A helical minibinder against a conserved domain protein from Bacteroidales

The starting design is a 63-residue minibinder that lays its second and third helices against a largely helical surface of its target, a conserved domain protein from Bacteroidales. All structures and outcomes described here come from computation, and none has been measured in the laboratory.

Target sequence: MLDFSNTMNNHHFALNDVELRILQPVFLEFHAKTGLSIDEYGDTRLIPQNLELLINLANDYIKTLDKQSMKIVIEFIKNLRPMIIDKNTIWVSGD

Starting binder sequence: SRAKRIKKILRKIAKSLGEKYEELAENILDYFKEEYGENDDEEKEEKYSLEAADFFIDVILSQ

Modelled complex:
Amino acid sequence: MLDFSNTMNNHHFALNDVELRILQPVFLEFHAKTGLSIDEYGDTRLIPQNLELLINLANDYIKTLDKQSMKIVIEFIKNLRPMIIDKNTIWVSGD
Amino acid sequence: SRAKRIKKILRKIAKSLGEKYEELAENILDYFKEEYGENDDEEKEEKYSLEAADFFIDVILSQ
Repeated sequence: MLDFSNTMNNHHFALNDVELRILQPVFLEFHAKTGLSIDEYGDTRLIPQNLELLINLANDYIKTLDKQSMKIVIEFIKNLRPMIIDKNTIWVSGD
Repeated sequence: SRAKRIKKILRKIAKSLGEKYEELAENILDYFKEEYGENDDEEKEEKYSLEAADFFIDVILSQ
């Protein structure tokens, strides 16, 4: 399980193992572009520019997916957008 | 209804962009419809249709 949280505004959501597997290509491309790892084994701090990049990568990725995978990525984008609006640092925490 | 008109505009935009975008638009509409529940409330239908359209536009404007 991977938790995304903004302690300032109590925004948070989590990804289960299936969702993590579907989103892995986004997180791998994010790592290639930033050097930051988003995985279930560590903790990562994301600034708003990082979140914008994640959404852009997810928007490109979603165009290639089947229906079931699209639903997961839509939900990820929807959950992430409010965190960008707050312009606060986001903690991504592995279990 | 306004909801019907919003969906028609969204589908027309998606069709002009291609088959991939038609599929994406329908999946986004389905997602937000499920989020608002099964009530056939015209106000709720308008809200999820607007939210789906806004989401779709943000996706296609992404670079």

On the binder's second helix, Leu24, Ile28 and Tyr31 cover a nonpolar strip formed by target Ile62, Met70 and Ile74. Alongside them, binder Asp30, Glu34 and Glu35 pair with target Lys67, Lys71 and Lys78, respectively. The third helix brings Phe55 and Asp58 up to target Arg81, while binder Val59 and Ser62, the latter in the terminal loop, rest against target Asn59. Each step mutates the best binder so far, called the parent.

In step 1, K20T+E23L is predicted to bind about as well as the parent. On the second helix, Lys20 only grazes target Lys63, and Glu23 only grazes target Met70. Threonine and leucine make fuller contact with these respective partners, and leucine is a natural match for methionine. The closer fit brings no net gain, however, and the pair is not kept.

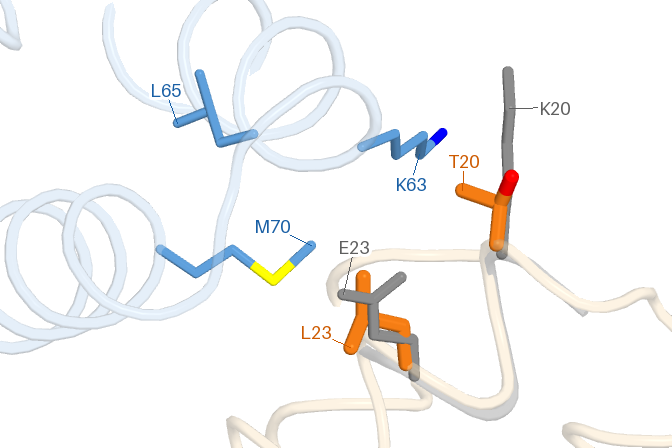
K20T+E23L, with the old side chains in gray, the new ones in orange, and target Lys63, Leu65 and Met70 in blue. In every panel, a dashed line is a polar contact in that particular model; the discussion ignores those that don't recur across predictions.

Step 2, F55M, leaves predicted affinity essentially unchanged. From the third helix, the phenylalanine lies against target Ile74, Ile77 and Arg81. The more flexible methionine keeps the isoleucines but lets go of the arginine. Nearby, binder Asp58 loses its packing against that arginine, Val59 reaches target Ile62, and binder Ser62 gains hydrogen bonds to target Lys63. The aromatic ring appears dispensable, but the parent stays.

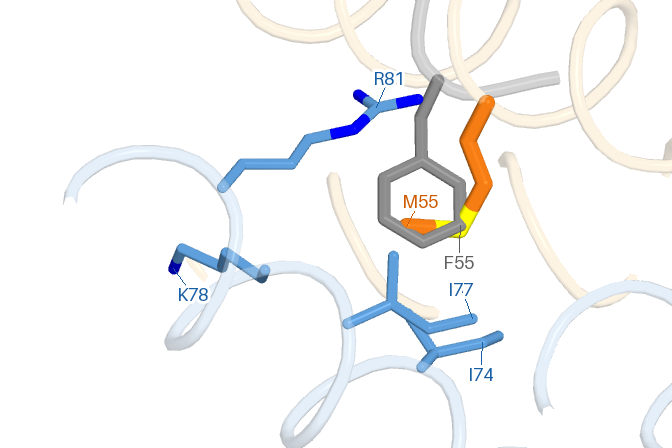
F55M beside target Ile74, Ile77, Lys78 and Arg81.

With D58G, step 3 comes out level in the prediction. Asp58, on the third helix, leans on target Arg81 and forms a salt bridge with it, whereas glycine retains only a glancing contact. The ion pair seems to be worth little, as is common where water competes for both charges. The aspartate remains.

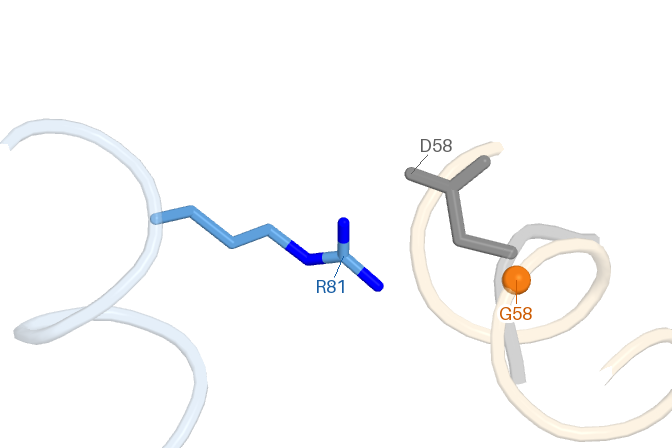
D58G and target Arg81.

Step 4 introduces F55S, which is predicted to bind better. Serine gives up the ring's contacts with target Ile77 and Arg81 and scarcely reaches target Ile74. The second helix also sits differently: its Tyr31 gains a hydrogen bond to target Glu75 and its Phe32 meets target Ile74, although its Leu24 and Ile28 loosen their hold and its Glu35 approaches the like charge of target Glu75. These mixed changes do not readily explain the gain. One possibility is that a small side chain lets the helices settle more comfortably than phenylalanine or methionine does. F55S is carried forward.

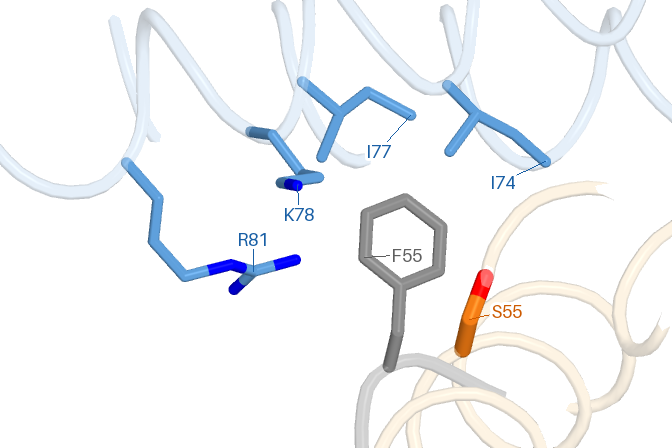
F55S with target Ile74, Ile77, Lys78 and Arg81.

In step 5, S62R, predicted affinity falls sharply. In the current parent, Ser62 nestles against target Asn59 and Asp60, hydrogen bonds to the latter's backbone, and uses its own backbone to bond with target Lys63. With arginine, the binder can no longer be placed reliably on the target. A long, charged side chain probably cannot fit where a small hydroxyl approaches the main chain so closely. The mutation is dropped.

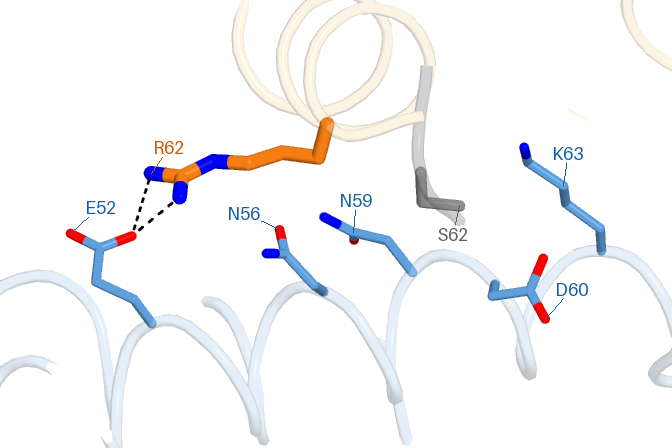
S62R near target Asn56, Asn59, Asp60 and Lys63.

Step 6 combines E35Q+Q63M and comes out far behind in the prediction. In the parent, Glu35 on the second helix forms a salt bridge with target Lys78 while lying near target Glu75, and the binder's terminal Gln63 bonds through its backbone to target Asn56. The variant has no dependable docking arrangement. Removing the charge may cost more in attraction than it saves in repulsion, but that effect cannot be separated from the methionine's. Neither mutation is kept.

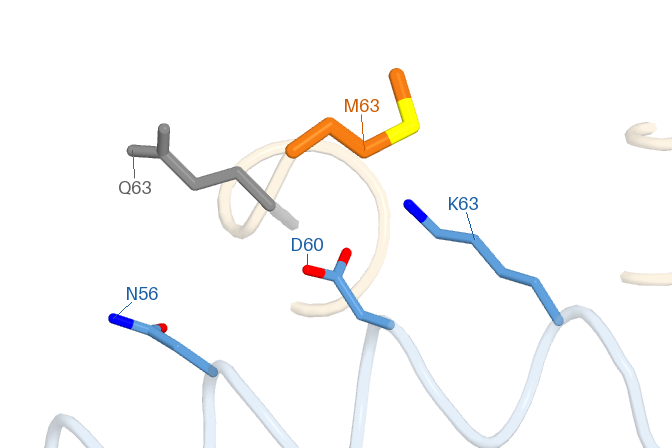
Q63M with target Asn56, Asp60 and Lys63.

L24I, in step 7, is expected to enhance affinity. The parent's Leu24 now only brushes target Ile62 and Met70, while isoleucine sits firmly against both and against target Lys63. Along the same helix, Ile28 regains target Ile74, and binder Lys20 meets target Lys63 and hydrogen bonds to the backbone of target Leu65. In exchange, binder Asp30 loses its salt bridge, and binder Tyr31 and Phe32 lose the contacts gained in step 4. Moving the branch closer to the backbone apparently suits the nonpolar strip without adding bulk. L24I joins F55S in the parent.

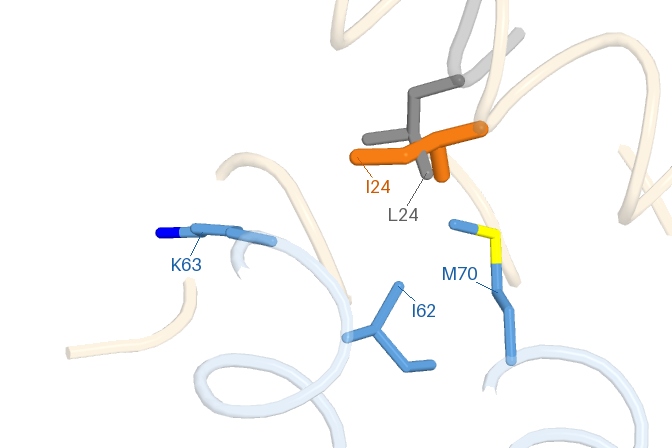
L24I beside target Ile62, Lys63 and Met70.

Step 8 makes S55E, and the design is predicted to bind worse. The parent's serine makes only a faint contact, with target Asn59. Glutamate reaches target Arg81 and forms a salt bridge, while binder Lys20 loses its packing against target Lys63. The new ion pair may not repay the cost of fitting a larger, strongly hydrated group into the interface. Serine, favored over phenylalanine as well, stays.

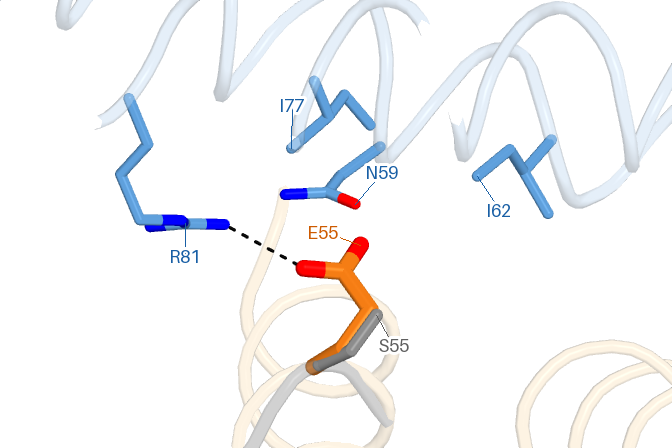
S55E among target Asn59, Ile62, Ile77 and Arg81.

For I28L+S62L in step 9, predicted affinity drops steeply. The parent's Ile28 contacts target Ile74, and its Ser62 hydrogen bonds with target Asp60 and Lys63. The variant's position is too uncertain for new contacts to be assigned. Leucine cannot replace the serine hydroxyl, and step 5 also casts suspicion on position 62, but the altered branching at position 28 may contribute. The parent is retained.

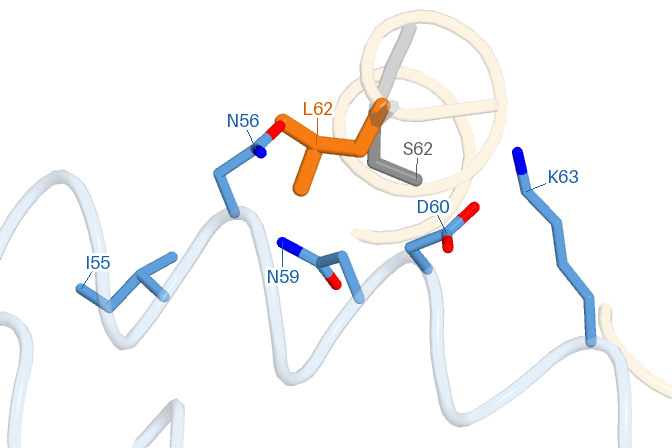
S62L, overlaid on the parent's pose, with target Ile55, Asn56, Asn59, Asp60 and Lys63.

Step 10, N27V+D30E, comes out ahead in the prediction. On the second helix, Asn27 contacts only target Met70, whereas valine also lies against target Lys67 and Lys71. Binder Asp30 hardly reaches target Lys67, but the longer glutamate forms a salt bridge with target Lys71. Binder Lys20 and Glu23 close in on target Met70 as well. A lysine offers both a hydrocarbon stem and a charged tip, and this pair plausibly serves both, although neither mutation can be credited alone. They enter the parent together.

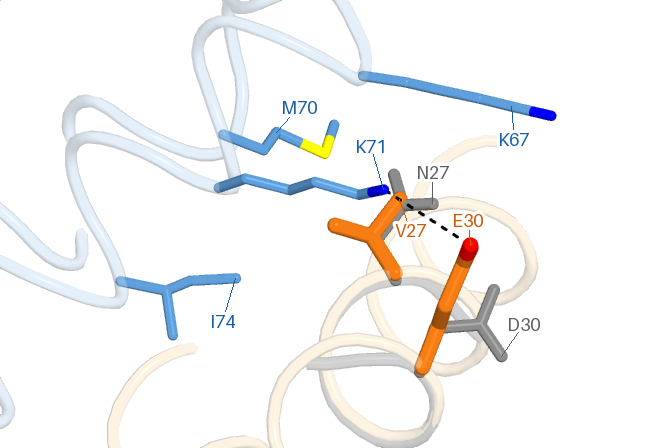
N27V+D30E with target Lys67, Met70, Lys71 and Ile74.

Q63N, in step 11, has no appreciable effect on predicted affinity. The binder's terminal residue hydrogen bonds to target Asn56 before and after the mutation. That bond comes from the binder's backbone, which is presumably why shortening the side chain matters so little. Glutamine is retained.

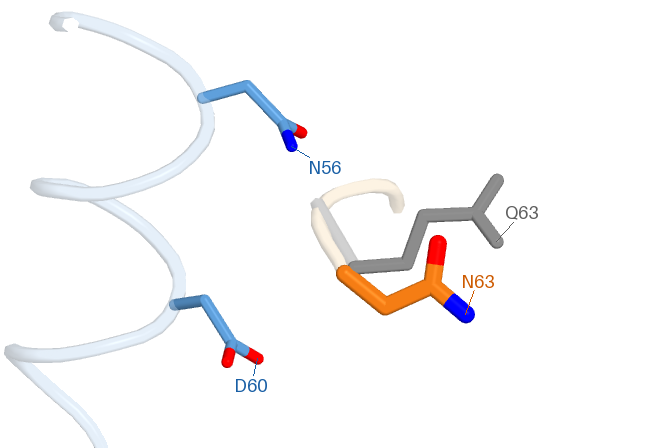
Q63N near target Asn56 and Asp60.

Step 12 brings V59F, which is expected to reduce affinity greatly. Val59, on the third helix, fits against target Asn59 and Lys63 and makes a backbone hydrogen bond to the lysine. Phenylalanine touches the same residues but loses the bond. Binder Tyr21 also parts from that lysine, and binder Lys20 trades its contacts with target Leu65 and Met70 for a bond to the backbone of target Lys63. The ring seems to wedge a snug region apart, and extra packing around target Lys71 does not compensate. Valine stays.

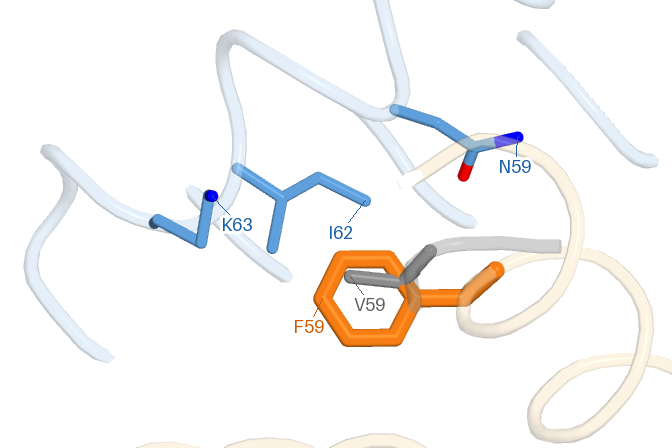
V59F beside target Asn59, Ile62 and Lys63.

In step 13, Q63K is predicted to bind much like the parent. Lysine preserves the backbone hydrogen bond to target Asn56, and its charge finds no steady partner. As with asparagine, the choice of polar side chain at the terminus appears unimportant, and the parent is unchanged.

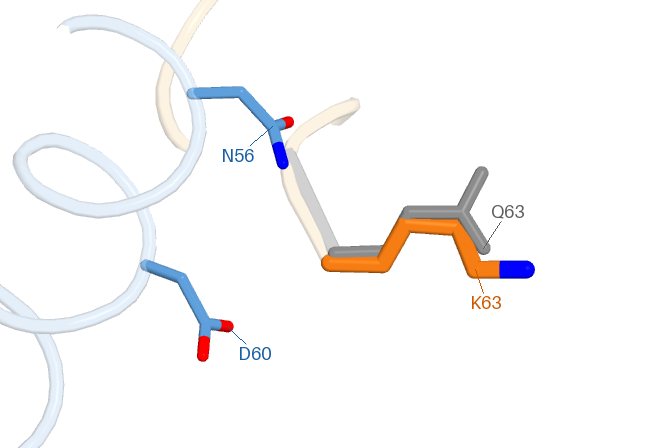
Q63K with target Asn56 and Asp60.

Step 14, D58Y, roughly ties with the parent in the prediction. The aspartate's salt bridge to target Arg81 gives way to a tyrosine ring resting against the same arginine. Together with the glycine result, this suggests a tolerant position where neither charge nor size is decisive. The mutation is not adopted.

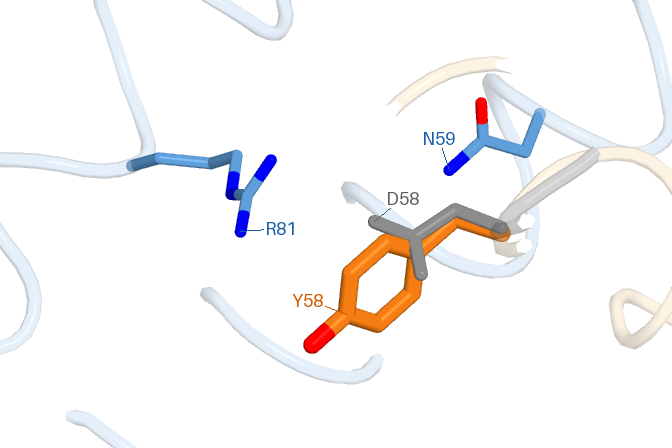
D58Y near target Asn59 and Arg81.

With I60D in step 15, the binder is predicted to bind far worse. Ile60, on the third helix, only skims target Lys63, and aspartate makes no lasting contact with the target. The terminal backbone bond to target Asn56 also disappears. These changes seem too small for so large an effect. The isoleucine may instead support the binder's own fold, which a charged residue with poor helix propensity could unsettle. It is left in place.

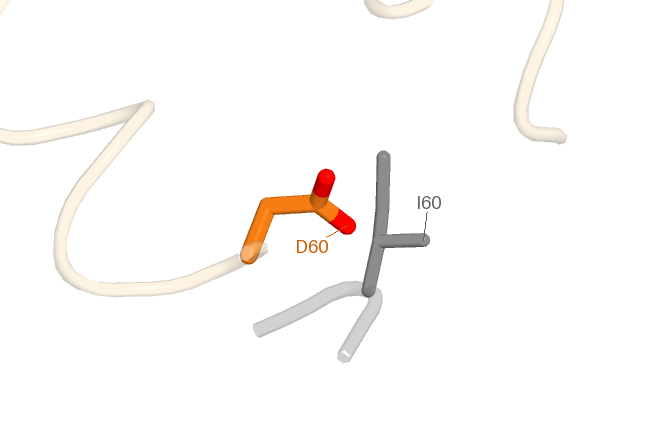
I60D, with no target residue near enough to be drawn.

Step 16 introduces E34W, and predicted affinity falls a long way. In this parent, Glu34 on the second helix has no steady partner on the target, yet the tryptophan variant yields no trustworthy model of the complex. Direct contacts do not account for this. The bulky ring, or the loss of negative charge near a lysine-rich surface, could be responsible. Glutamate is kept.

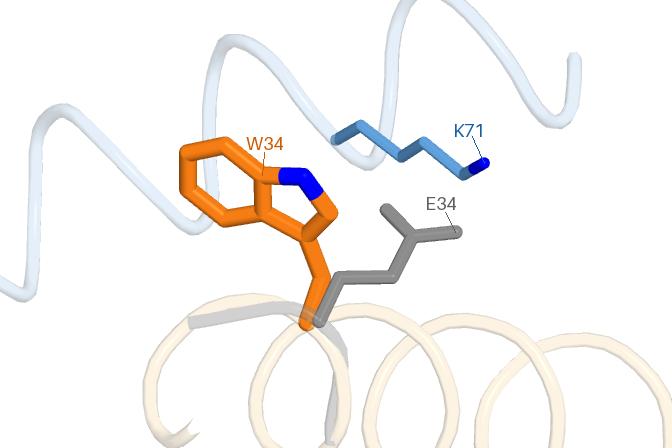
E34W, superimposed on the parent's pose, with target Lys71.

E30H+I60W, in step 17, is expected to reduce affinity severely. Histidine replaces the glutamate that pairs with target Lys71, and tryptophan replaces an isoleucine that is only marginally in touch with target Lys63. How the variant docks is unresolved. Losing the salt bridge and crowding the binder's fold are both plausible causes, and this step cannot distinguish them. The pair is set aside.

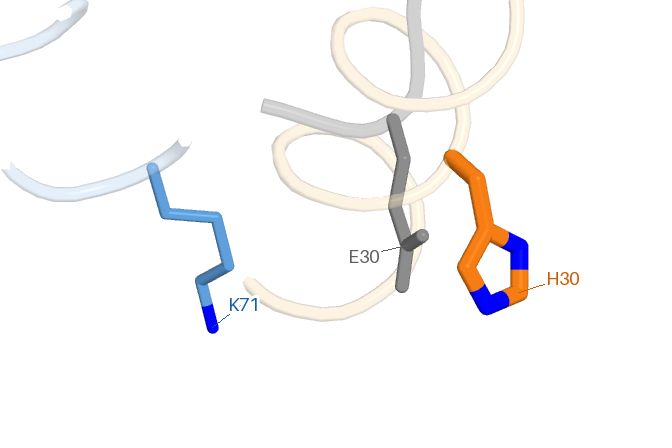
E30H and target Lys71.

The best design overall is the one from step 10, F55S+L24I+N27V+D30E. It is predicted to bind far better than the starting design, and its interface is modelled with confidence.

Final binder sequence: SRAKRIKKILRKIAKSLGEKYEEIAEVILEYFKEEYGENDDEEKEEKYSLEAADSFIDVILSQ

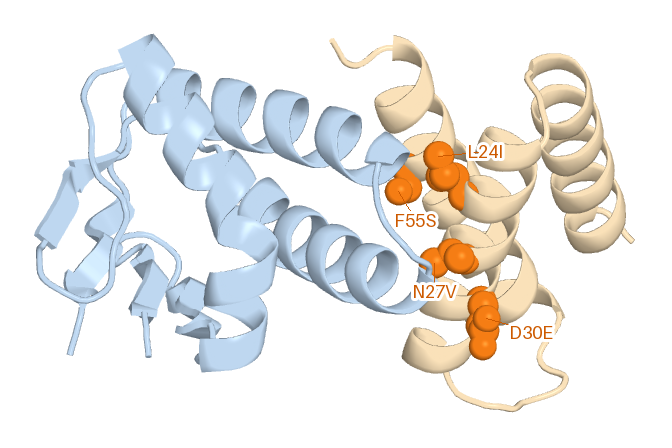
The whole final complex, with the target in pale blue, the binder in pale orange, and side chains that differ from the start as orange spheres.

Against this target, the predictions favor a binder whose second helix covers the strip of target Ile62, Met70 and Ile74 with compact, branched nonpolar side chains: Ile24, Val27 and Ile28. Binder Lys20, Tyr21 and Glu23 flank this patch at one end, and the aromatic Tyr31 and Phe32 at the other. Glutamates at binder positions 30 and 35 meet target Lys71 and Lys78, although the evidence for them, as for Val27 and Ile28, comes from paired mutations.

On the third helix and terminal loop, the predictions favor a small serine at position 55, a compact valine at 59, isoleucine at 60, and a serine at 62 that can hydrogen bond with target Asp60 and Lys63. Binder position 58 tolerates very different side chains, and position 63 accepts other polar ones. The changes to avoid are added bulk at binder positions 34, 59 and 62 and acidic residues at 55 and 60. A salt bridge to target Arg81 brings no evident predicted benefit, and a close fit along the nonpolar strip and around target Lys63 appears to matter more.